# Reading a Helical Interface: A Minibinder on a STAS/SEC14 Domain

## The two chains

The target was a STAS/SEC14 domain-containing protein from *Hymenobacter*. The binder was a minibinder of 69 residues.

Target: MYMKILYSDDCVQVVLHDNGYRTALEVNWLNRCTGEELQRATVQAIMLARRHQVNAWIANDQGLGKLSLVDMHWAEQMLENMHRDLGLDRFALLMSDLPHNREKFSPYIQKYTKPHSPLELNLFEDIGTARAWALDPQ

Starting binder: MKPSEIFEKLIKKGLYDTALKKSKEYVKAKELFKKGKISKKEVEEKAKKGAIAMSKFMKVMAELEDKER

This is the structural model for those sequences.
Amino acid sequence: MYMKILYSDDCVQVVLHDNGYRTALEVNWLNRCTGEELQRATVQAIMLARRHQVNAWIANDQGLGKLSLVDMHWAEQMLENMHRDLGLDRFALLMSDLPHNREKFSPYIQKYTKPHSPLELNLFEDIGTARAWALDPQ
Amino acid sequence: MKPSEIFEKLIKKGLYDTALKKSKEYVKAKELFKKGKISKKEVEEKAKKGAIAMSKFMKVMAELEDKER
Repeated sequence: MYMKILYSDDCVQVVLHDNGYRTALEVNWLNRCTGEELQRATVQAIMLARRHQVNAWIANDQGLGKLSLVDMHWAEQMLENMHRDLGLDRFALLMSDLPHNREKFSPYIQKYTKPHSPLELNLFEDIGTARAWALDPQ
Repeated sequence: MKPSEIFEKLIKKGLYDTALKKSKEYVKAKELFKKGKISKKEVEEKAKKGAIAMSKFMKVMAELEDKER
């Protein structure tokens, strides 16, 4: 298994995982970033996911800042485009520890956990479990 | 080209500002609908415009990346 930090700053750490069968991009949010800084970092992470042709996304939102409704709308739109444009089939989510974010993101989570969702989204409390699921060949 | 440089080109093309504006309009429309001020159809139109703006943003991003290969 390869693990490589592709990008790191005060706001975010982006890690590539490759076990020879699947490739996952792990985004670790830091320092409660929001707004344009979060949006810029998200777009940059998507460019890296595209360059490395990842199959899965691991969103570690535990350090994520308080999201506006606009930030959440952006996140939903990015998820839809990721699946369609990148062929990304798994989204592992470690939920934000902020009650505001948990409440506001819940409807979007429900949308992607339906049986007919083109993207499989699962919730995790442990990054190791999230990585194992995202990278499982089956 | 670095991802930050591509992002700056997307800003110069106005695509970031457009996508952000349409997202703000959609969020405002959802709040007005909850207050009974506008119809569900009007909210759905704002949602479609937001999706179009994001799709164009992502498409141009991909085109800029492909040119830099």

Structures and outcomes alike were computed, not measured, so experiments might disagree with them.

## The site on the target

The binder sat on helical parts of the target, from E36 to R51 and from L69 to D85. The surface was mixed. V43, I46, M47, L69, V70, W74 and M78 offered nonpolar contact, R40, R50 and R51 brought positive charge, and Q39, H73, Q77 and N81 were polar.

Three binder helices covered it. On helix 1, I6 packed on M47, F7 packed on R40 and V43, and E8 formed a salt bridge with R40. On helix 2, Y16 packed on E36, Q39 and W74 and hydrogen-bonded to Q39, while K24, Y26 and V27 lay along L69, V70 and H73. On helix 3, M54, F57, M58 and M61 supplied nonpolar side chains, and E65 and D66 paired with the arginines.

Substitutions were tried on the working design, which was at first the starting binder. A new design took over that role only when it was predicted to bind better.

## Helices 2 and 3 beside H73 and Q77

The first design carried G to M at position 50, on helix 3. G50 made only slight contact with the target's Q77. With M50 introduced, the predicted affinity of the binder for the target fell, and the working design stayed as it was. The new side chain could not be placed with confidence, so the contacts do not explain the result.

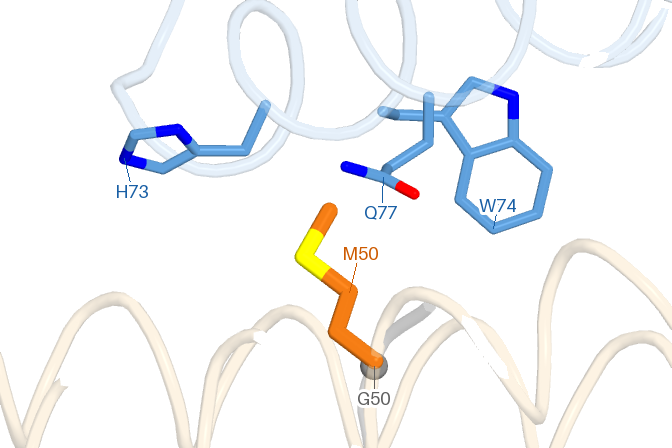
Close-up of G to M at position 50, with the old side chain in gray, the new one in orange and target residues H73, W74 and Q77 in blue. Only one of the repeated predictions is pictured each time, with dashes for its possible hydrogen bonds; the text follows the consensus of the predictions, so the two can differ.

The next design paired S to I at position 23, on helix 2, with A to K at position 51, on helix 3. S23 hydrogen-bonded to H73 and packed on it; A51 only grazed Q77. Once both substitutions were in the sequence, predicted affinity was higher, and this became the working design. I23 packed on V70 and W74, while K51 lightly touched Q77 and E80. The salt bridge from E8 to R40 was lost. A nonpolar side chain probably suited V70 and W74 better than serine, but the pair was never separated.

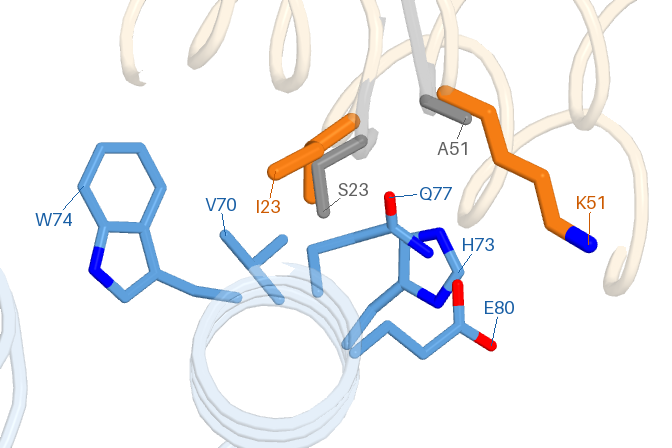
Close-up of S to I at position 23 and A to K at position 51, with target residues V70, H73, W74, Q77 and E80.

## Helix 3 along M78 and N81

Next came M to F at position 58. M58 packed on I46, M78 and N81. In this binder, the substitution boosted predicted binding by a large margin, and it was carried forward. F58 kept all three contacts and added M82 and D85, and E8 regained its salt bridge with R40. The larger aromatic side chain probably covered more of this patch.

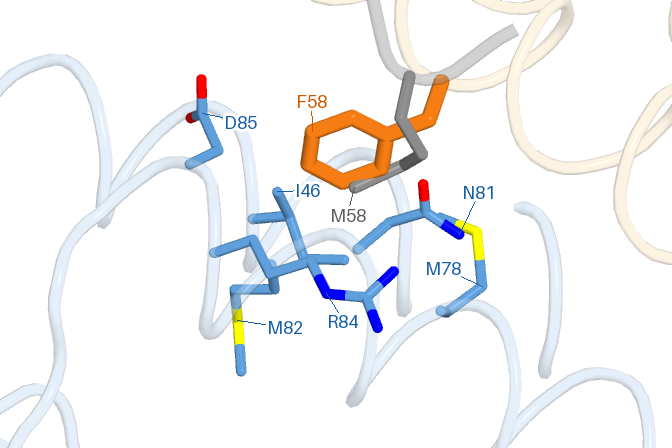
Close-up of M to F at position 58, with target residues I46, M78, N81, M82, R84 and D85.

Another design combined M to N at position 54 with A to E at position 62. M54 packed on W74, Q77 and M78, and the backbone of A62 hydrogen-bonded to R50. Applied to this binder, the pair was predicted to be strongly detrimental to binding the target, and the working design was kept. N54 held only Q77. E62 packed on R50 but sat near D85, which is also negative. Lost nonpolar contact and charge repulsion may both have contributed; their shares are unknown.

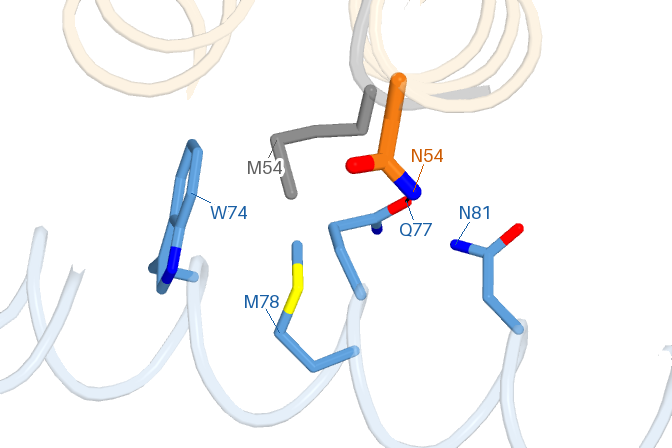
Close-up of M to N at position 54, with target residues W74, Q77, M78 and N81.

Then K to Y at position 51 was joined with F to W at position 58. K51 brushed Q77 and E80, and F58 held its five contacts: I46, M78, N81, M82 and D85. With both introduced, predicted affinity fell sharply, and neither was kept. Y51 had no steady contact with the target. W58 touched the same five residues as F58, so its own contacts do not show what went wrong. Elsewhere, Y16 lost its hydrogen bond to Q39.

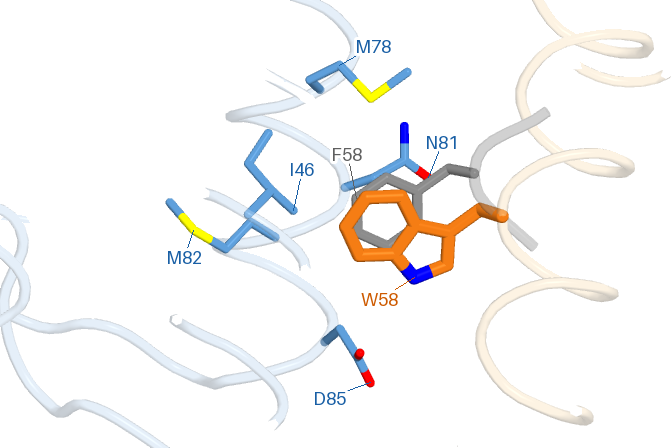
Close-up of F to W at position 58, with target residues I46, M78, N81, M82 and D85.

Position 58 was then tested alone, F to L, against the same five contacts. Once L58 was in the sequence, predicted affinity was far lower, and F58 stayed. L58 reached only M78 and N81, and Y16 no longer packed on E36 or Q39. Leucine is smaller than phenylalanine and not aromatic, which probably explains the lost coverage.

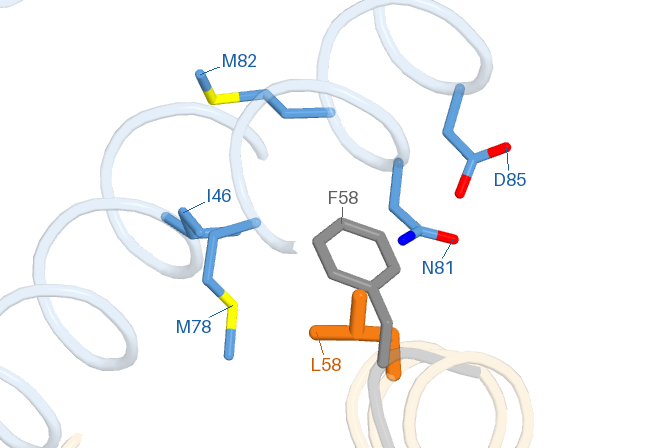
Close-up of F to L at position 58, with target residues I46, M78, N81, M82 and D85.

## From R50 to V43

One design changed A to P at position 62, where the backbone of A62 hydrogen-bonded to R50. This substitution greatly reduced predicted binding and was dropped. P62 packed on R50, but the backbone hydrogen bond was gone, as was D66's salt bridge with R50. Proline generally fits poorly within a helix, a likely source of the trouble.

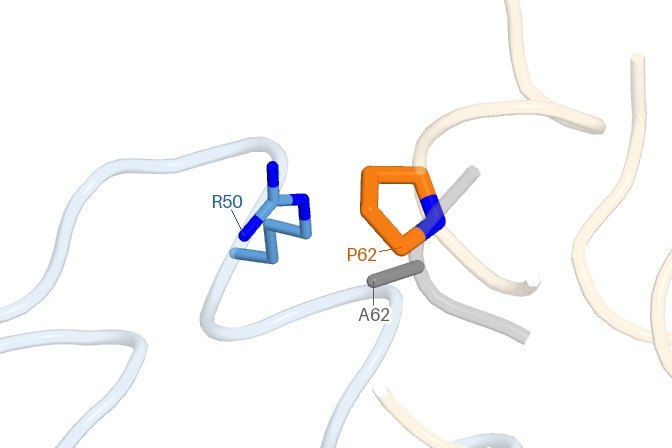
Close-up of A to P at position 62, with target residue R50.

The following design paired F to S at position 7 with M to H at position 54. F7 packed on R40 and V43; M54 packed on W74, Q77 and M78. The pair was predicted to be severely detrimental to binding the target, and the working design stood. S7 made only faint contact with V43, Q44 and M47, and E8 lost its salt bridge with R40. H54 kept all three of the old contacts and added a hydrogen bond to N81. The small, polar serine looks the likelier problem, though the two were not tested apart.

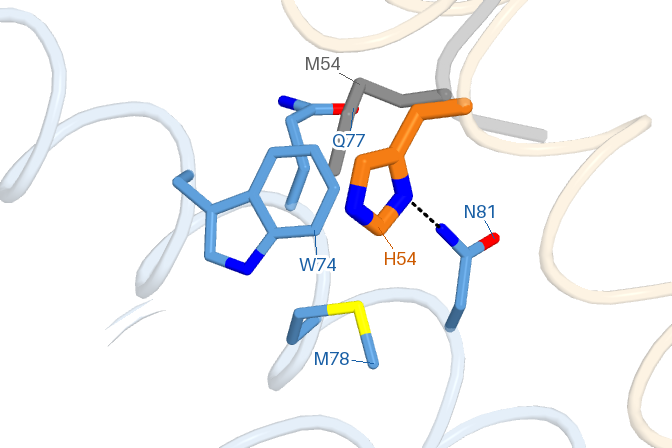
Close-up of M to H at position 54, with target residues W74, Q77, M78 and N81.

M to R at position 61 was tried with R to L at position 69. M61 packed on V43, I46 and M47. R69 hydrogen-bonded through its side chain to the backbone of R50, despite the two like charges lying close. With these substitutions introduced, predicted affinity dropped steeply, and both were discarded. Neither new side chain could be placed confidently. A charged residue is probably a poor match for the nonpolar group around M47, but R69 may have mattered too.

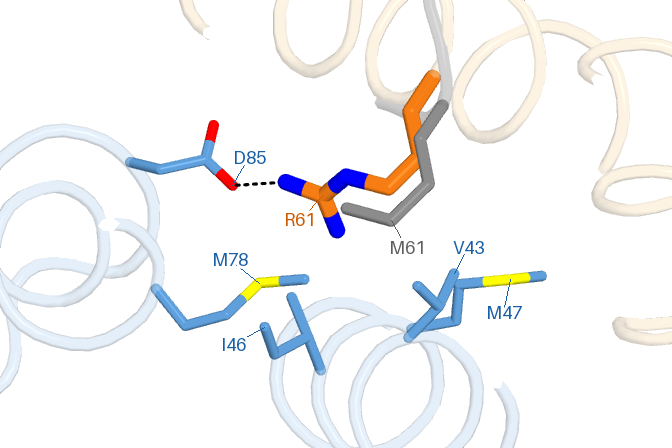
Close-up of M to R at position 61, with target residues V43, I46, M47, M78 and D85.

## From Q77 to E36

G to M at position 50 returned, now joined by M to S at position 54. G50 had no steady contact, while M54 packed on W74, Q77 and M78. Once the pair was in the sequence, predicted affinity was higher, and it entered the working design. M50 and S54 both packed on Q77, K30 packed on and hydrogen-bonded to H73, and S55 hydrogen-bonded to N81. Y16 gave up its packing on E36 and Q39. The smaller serine may have left room for M50, but M to S was never tried alone.

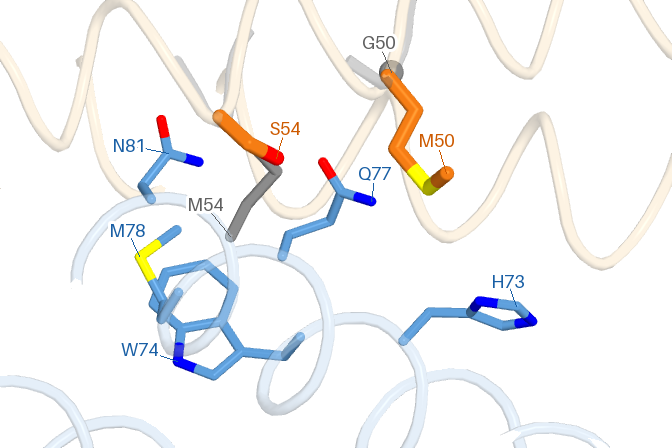
Close-up of M to S at position 54 and G to M at position 50, with target residues H73, W74, Q77, M78 and N81.

Another pair was F to V at position 7 and Y to K at position 16. F7 packed on R40 and V43; Y16 hydrogen-bonded to Q39 and packed on W74. Together they reduced predicted binding, and the working design was unchanged. V7 kept V43 but lost R40. K16 gained a salt bridge with E36 and still packed on W74, yet its positive charge lay close to that of R40. Valine's smaller size and this repulsion are both plausible causes.

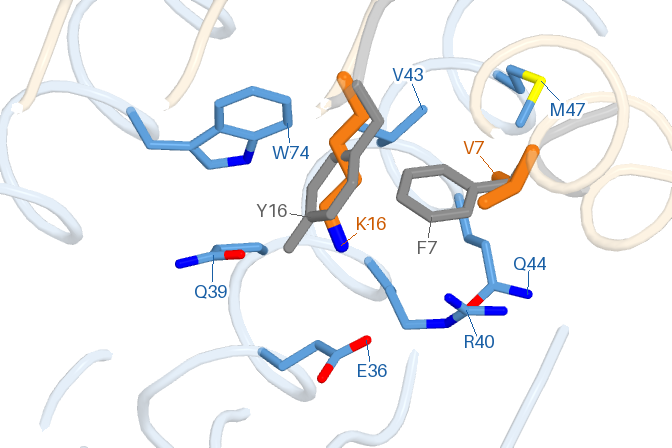
Close-up of Y to K at position 16 and F to V at position 7, with target residues E36, Q39, R40, V43, Q44, M47 and W74.

## M47 and N81

M to W at position 61 was tested alone. In the current working design, M61 packed on M47. The substitution was predicted to be highly detrimental to binding the target, and M61 stayed. W61 packed on V43, I46 and M47, more than methionine had, but I6 lost M47 and S55 lost its hydrogen bond to N81. Tryptophan's bulk may have crowded its neighbors.

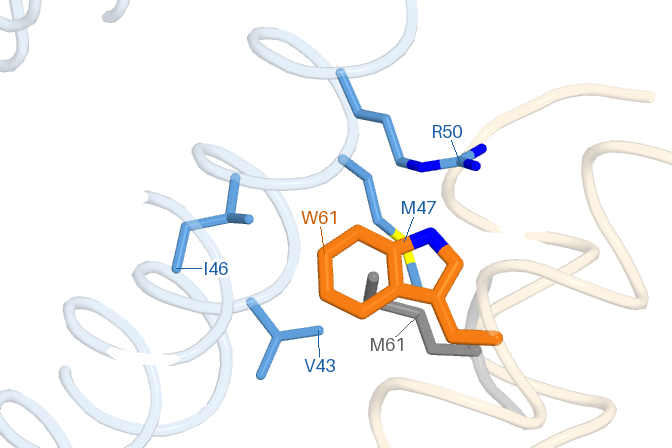
Close-up of M to W at position 61, with target residues V43, I46, M47 and R50.

S to G at position 55 removed the side chain that hydrogen-bonded to N81. With G55 introduced, predicted affinity held about steady, and the working design was retained. G55 barely met N81, which suggests that this polar contact contributed little.

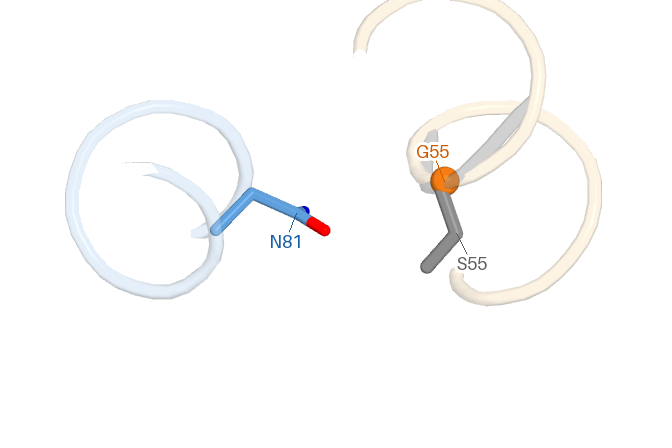
Close-up of S to G at position 55, with target residue N81.

The next design joined S to P at position 55 with F to K at position 58. S55 hydrogen-bonded to N81, and F58 packed on I46, N81, M82 and D85. Once both were present, predicted affinity was far lower, and they were rejected. The whole binder shifted on the target. P55 had no steady contact, K58 kept only D85, and F7 lost V43. Lysine's charge probably suits D85 but not the nonpolar residues nearby; proline's share cannot be separated.

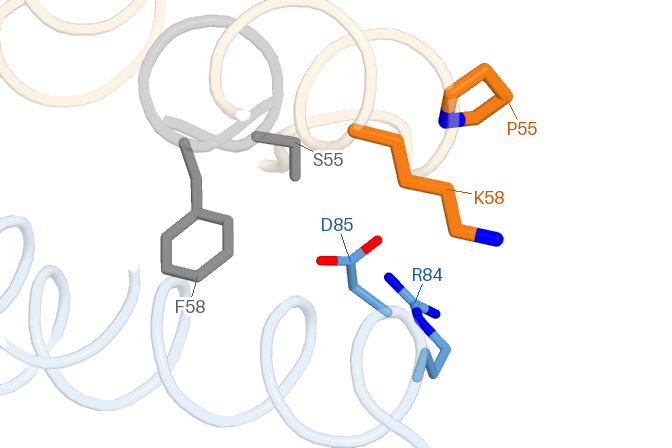
Close-up of F to K at position 58 and S to P at position 55, with the old binder laid onto the new pose and target residues R84 and D85.

## Helix 1 at M47, helix 3 at R50

I to H at position 6 altered a residue that packed on M47. It reduced predicted binding, and I6 remained. H6 had no steady contact. Nearby, P3 lost M47 and E65 lost its salt bridge with R50, although M61 gained V43. Histidine is more polar than isoleucine, probably a poorer partner for M47.

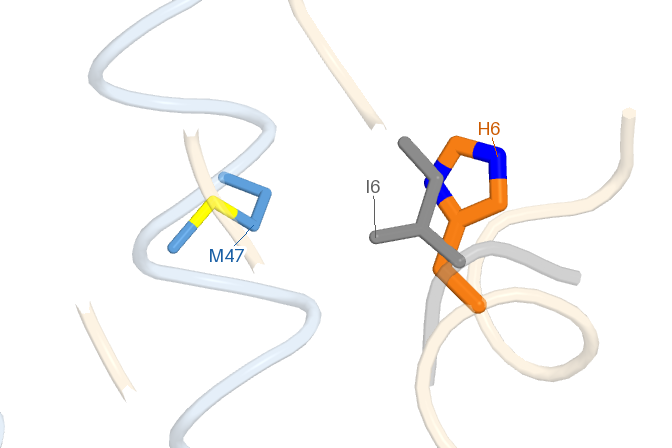
Close-up of I to H at position 6, with target residue M47.

I to M at the same position was combined with K to A at position 30. I6 packed on M47, while K30 packed on H73 and hydrogen-bonded to it. The pair was predicted to be detrimental to binding the target and went no further. M6 still packed on M47, but A30 reached nothing steadily. Alanine is too short to replace lysine's contacts, a possible cause, though position 6 may also have contributed.

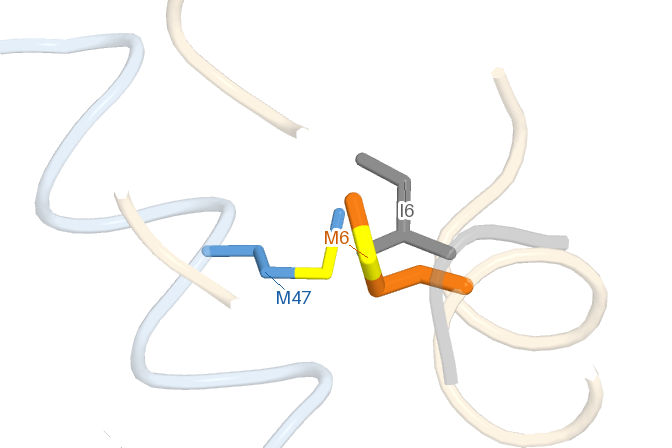
Close-up of I to M at position 6, with target residue M47.

A to I at position 62 enlarged a residue that now only skimmed R50. With I62 introduced, predicted affinity fell, and A62 was kept. I62 packed on both R50 and D85, so the added contacts do not explain the decline.

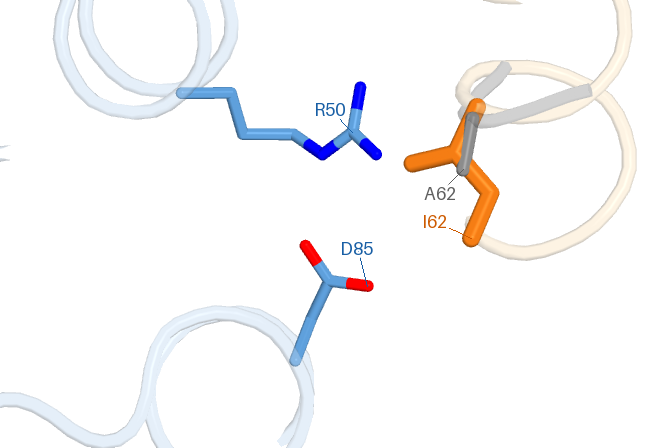
Close-up of A to I at position 62, with target residues R50 and D85.

The last design paired A to L at position 62 with E to D at position 65. A62 had slight contact with R50; E65 packed on M47 and formed a salt bridge with R50. Once both were in the sequence, predicted affinity was lower, and neither was adopted. L62 packed on R50 and L86, and its backbone hydrogen-bonded to R50. D65 kept M47 and formed salt bridges with R50 and R51. I23 lost H73, but the contacts as a whole give no clear reason.

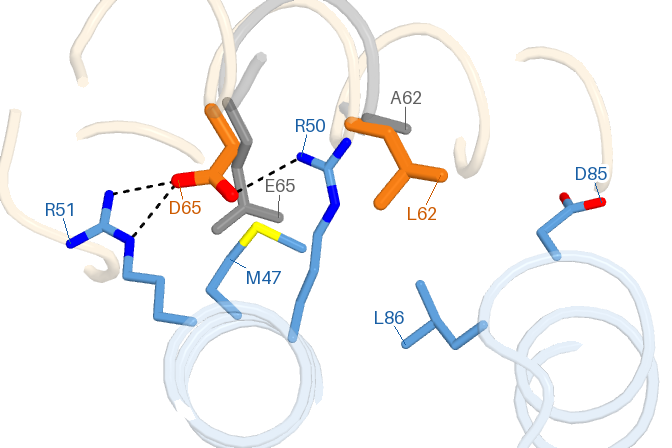
Close-up of E to D at position 65 and A to L at position 62, with target residues M47, R50, R51, D85 and L86.

## The final design

The overall best was the working design that gained M50 and S54. It differed from the starting binder by S23I, G50M, A51K, M54S and M58F, and it was predicted to bind far better.

Final binder: MKPSEIFEKLIKKGLYDTALKKIKEYVKAKELFKKGKISKKEVEEKAKKMKIASSKFFKVMAELEDKER

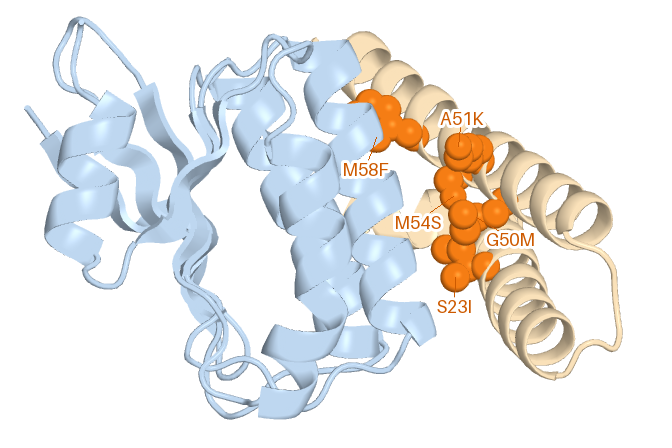
The whole final complex, with the target in pale blue, the binder in pale orange and the side chains that differ from the start as orange spheres.

## What this target wants from a binder

The predictions favor phenylalanine at position 58, against I46, N81, M82 and D85. Methionine and leucine both ranked well below it in direct comparisons. Tryptophan and lysine also did badly, though each came with a second substitution.

Around M47 and V43, they favor nonpolar side chains of the right size: I6, F7 and M61. Histidine at 6 and tryptophan at 61 each failed alone. The evidence against serine or valine at 7, and arginine at 61, comes only from pairs.

Beside Q77, M50 with S54 was favored as a combination, whereas M50 alongside M54 was not. I23, near V70, H73 and W74, was favored together with K51. Y16 and K30 are worth keeping for Q39, W74 and H73, though their replacements were tested only in pairs.

At position 62, the small alanine was favored. Proline and isoleucine ranked lower alone, glutamate and leucine in pairs. E65 and D66 suit the positive charge of R50, and nothing tried at 65 improved on glutamate. Position 55 tolerated glycine, so its hydrogen bond to N81 seems optional.

The predictions advise against charge among the nonpolar residues, proline within helix 3, and extra bulk at 61 or 62. W61 and I62 both gained contacts yet ranked lower, so a longer list of contacts does not by itself mean a better predicted binder.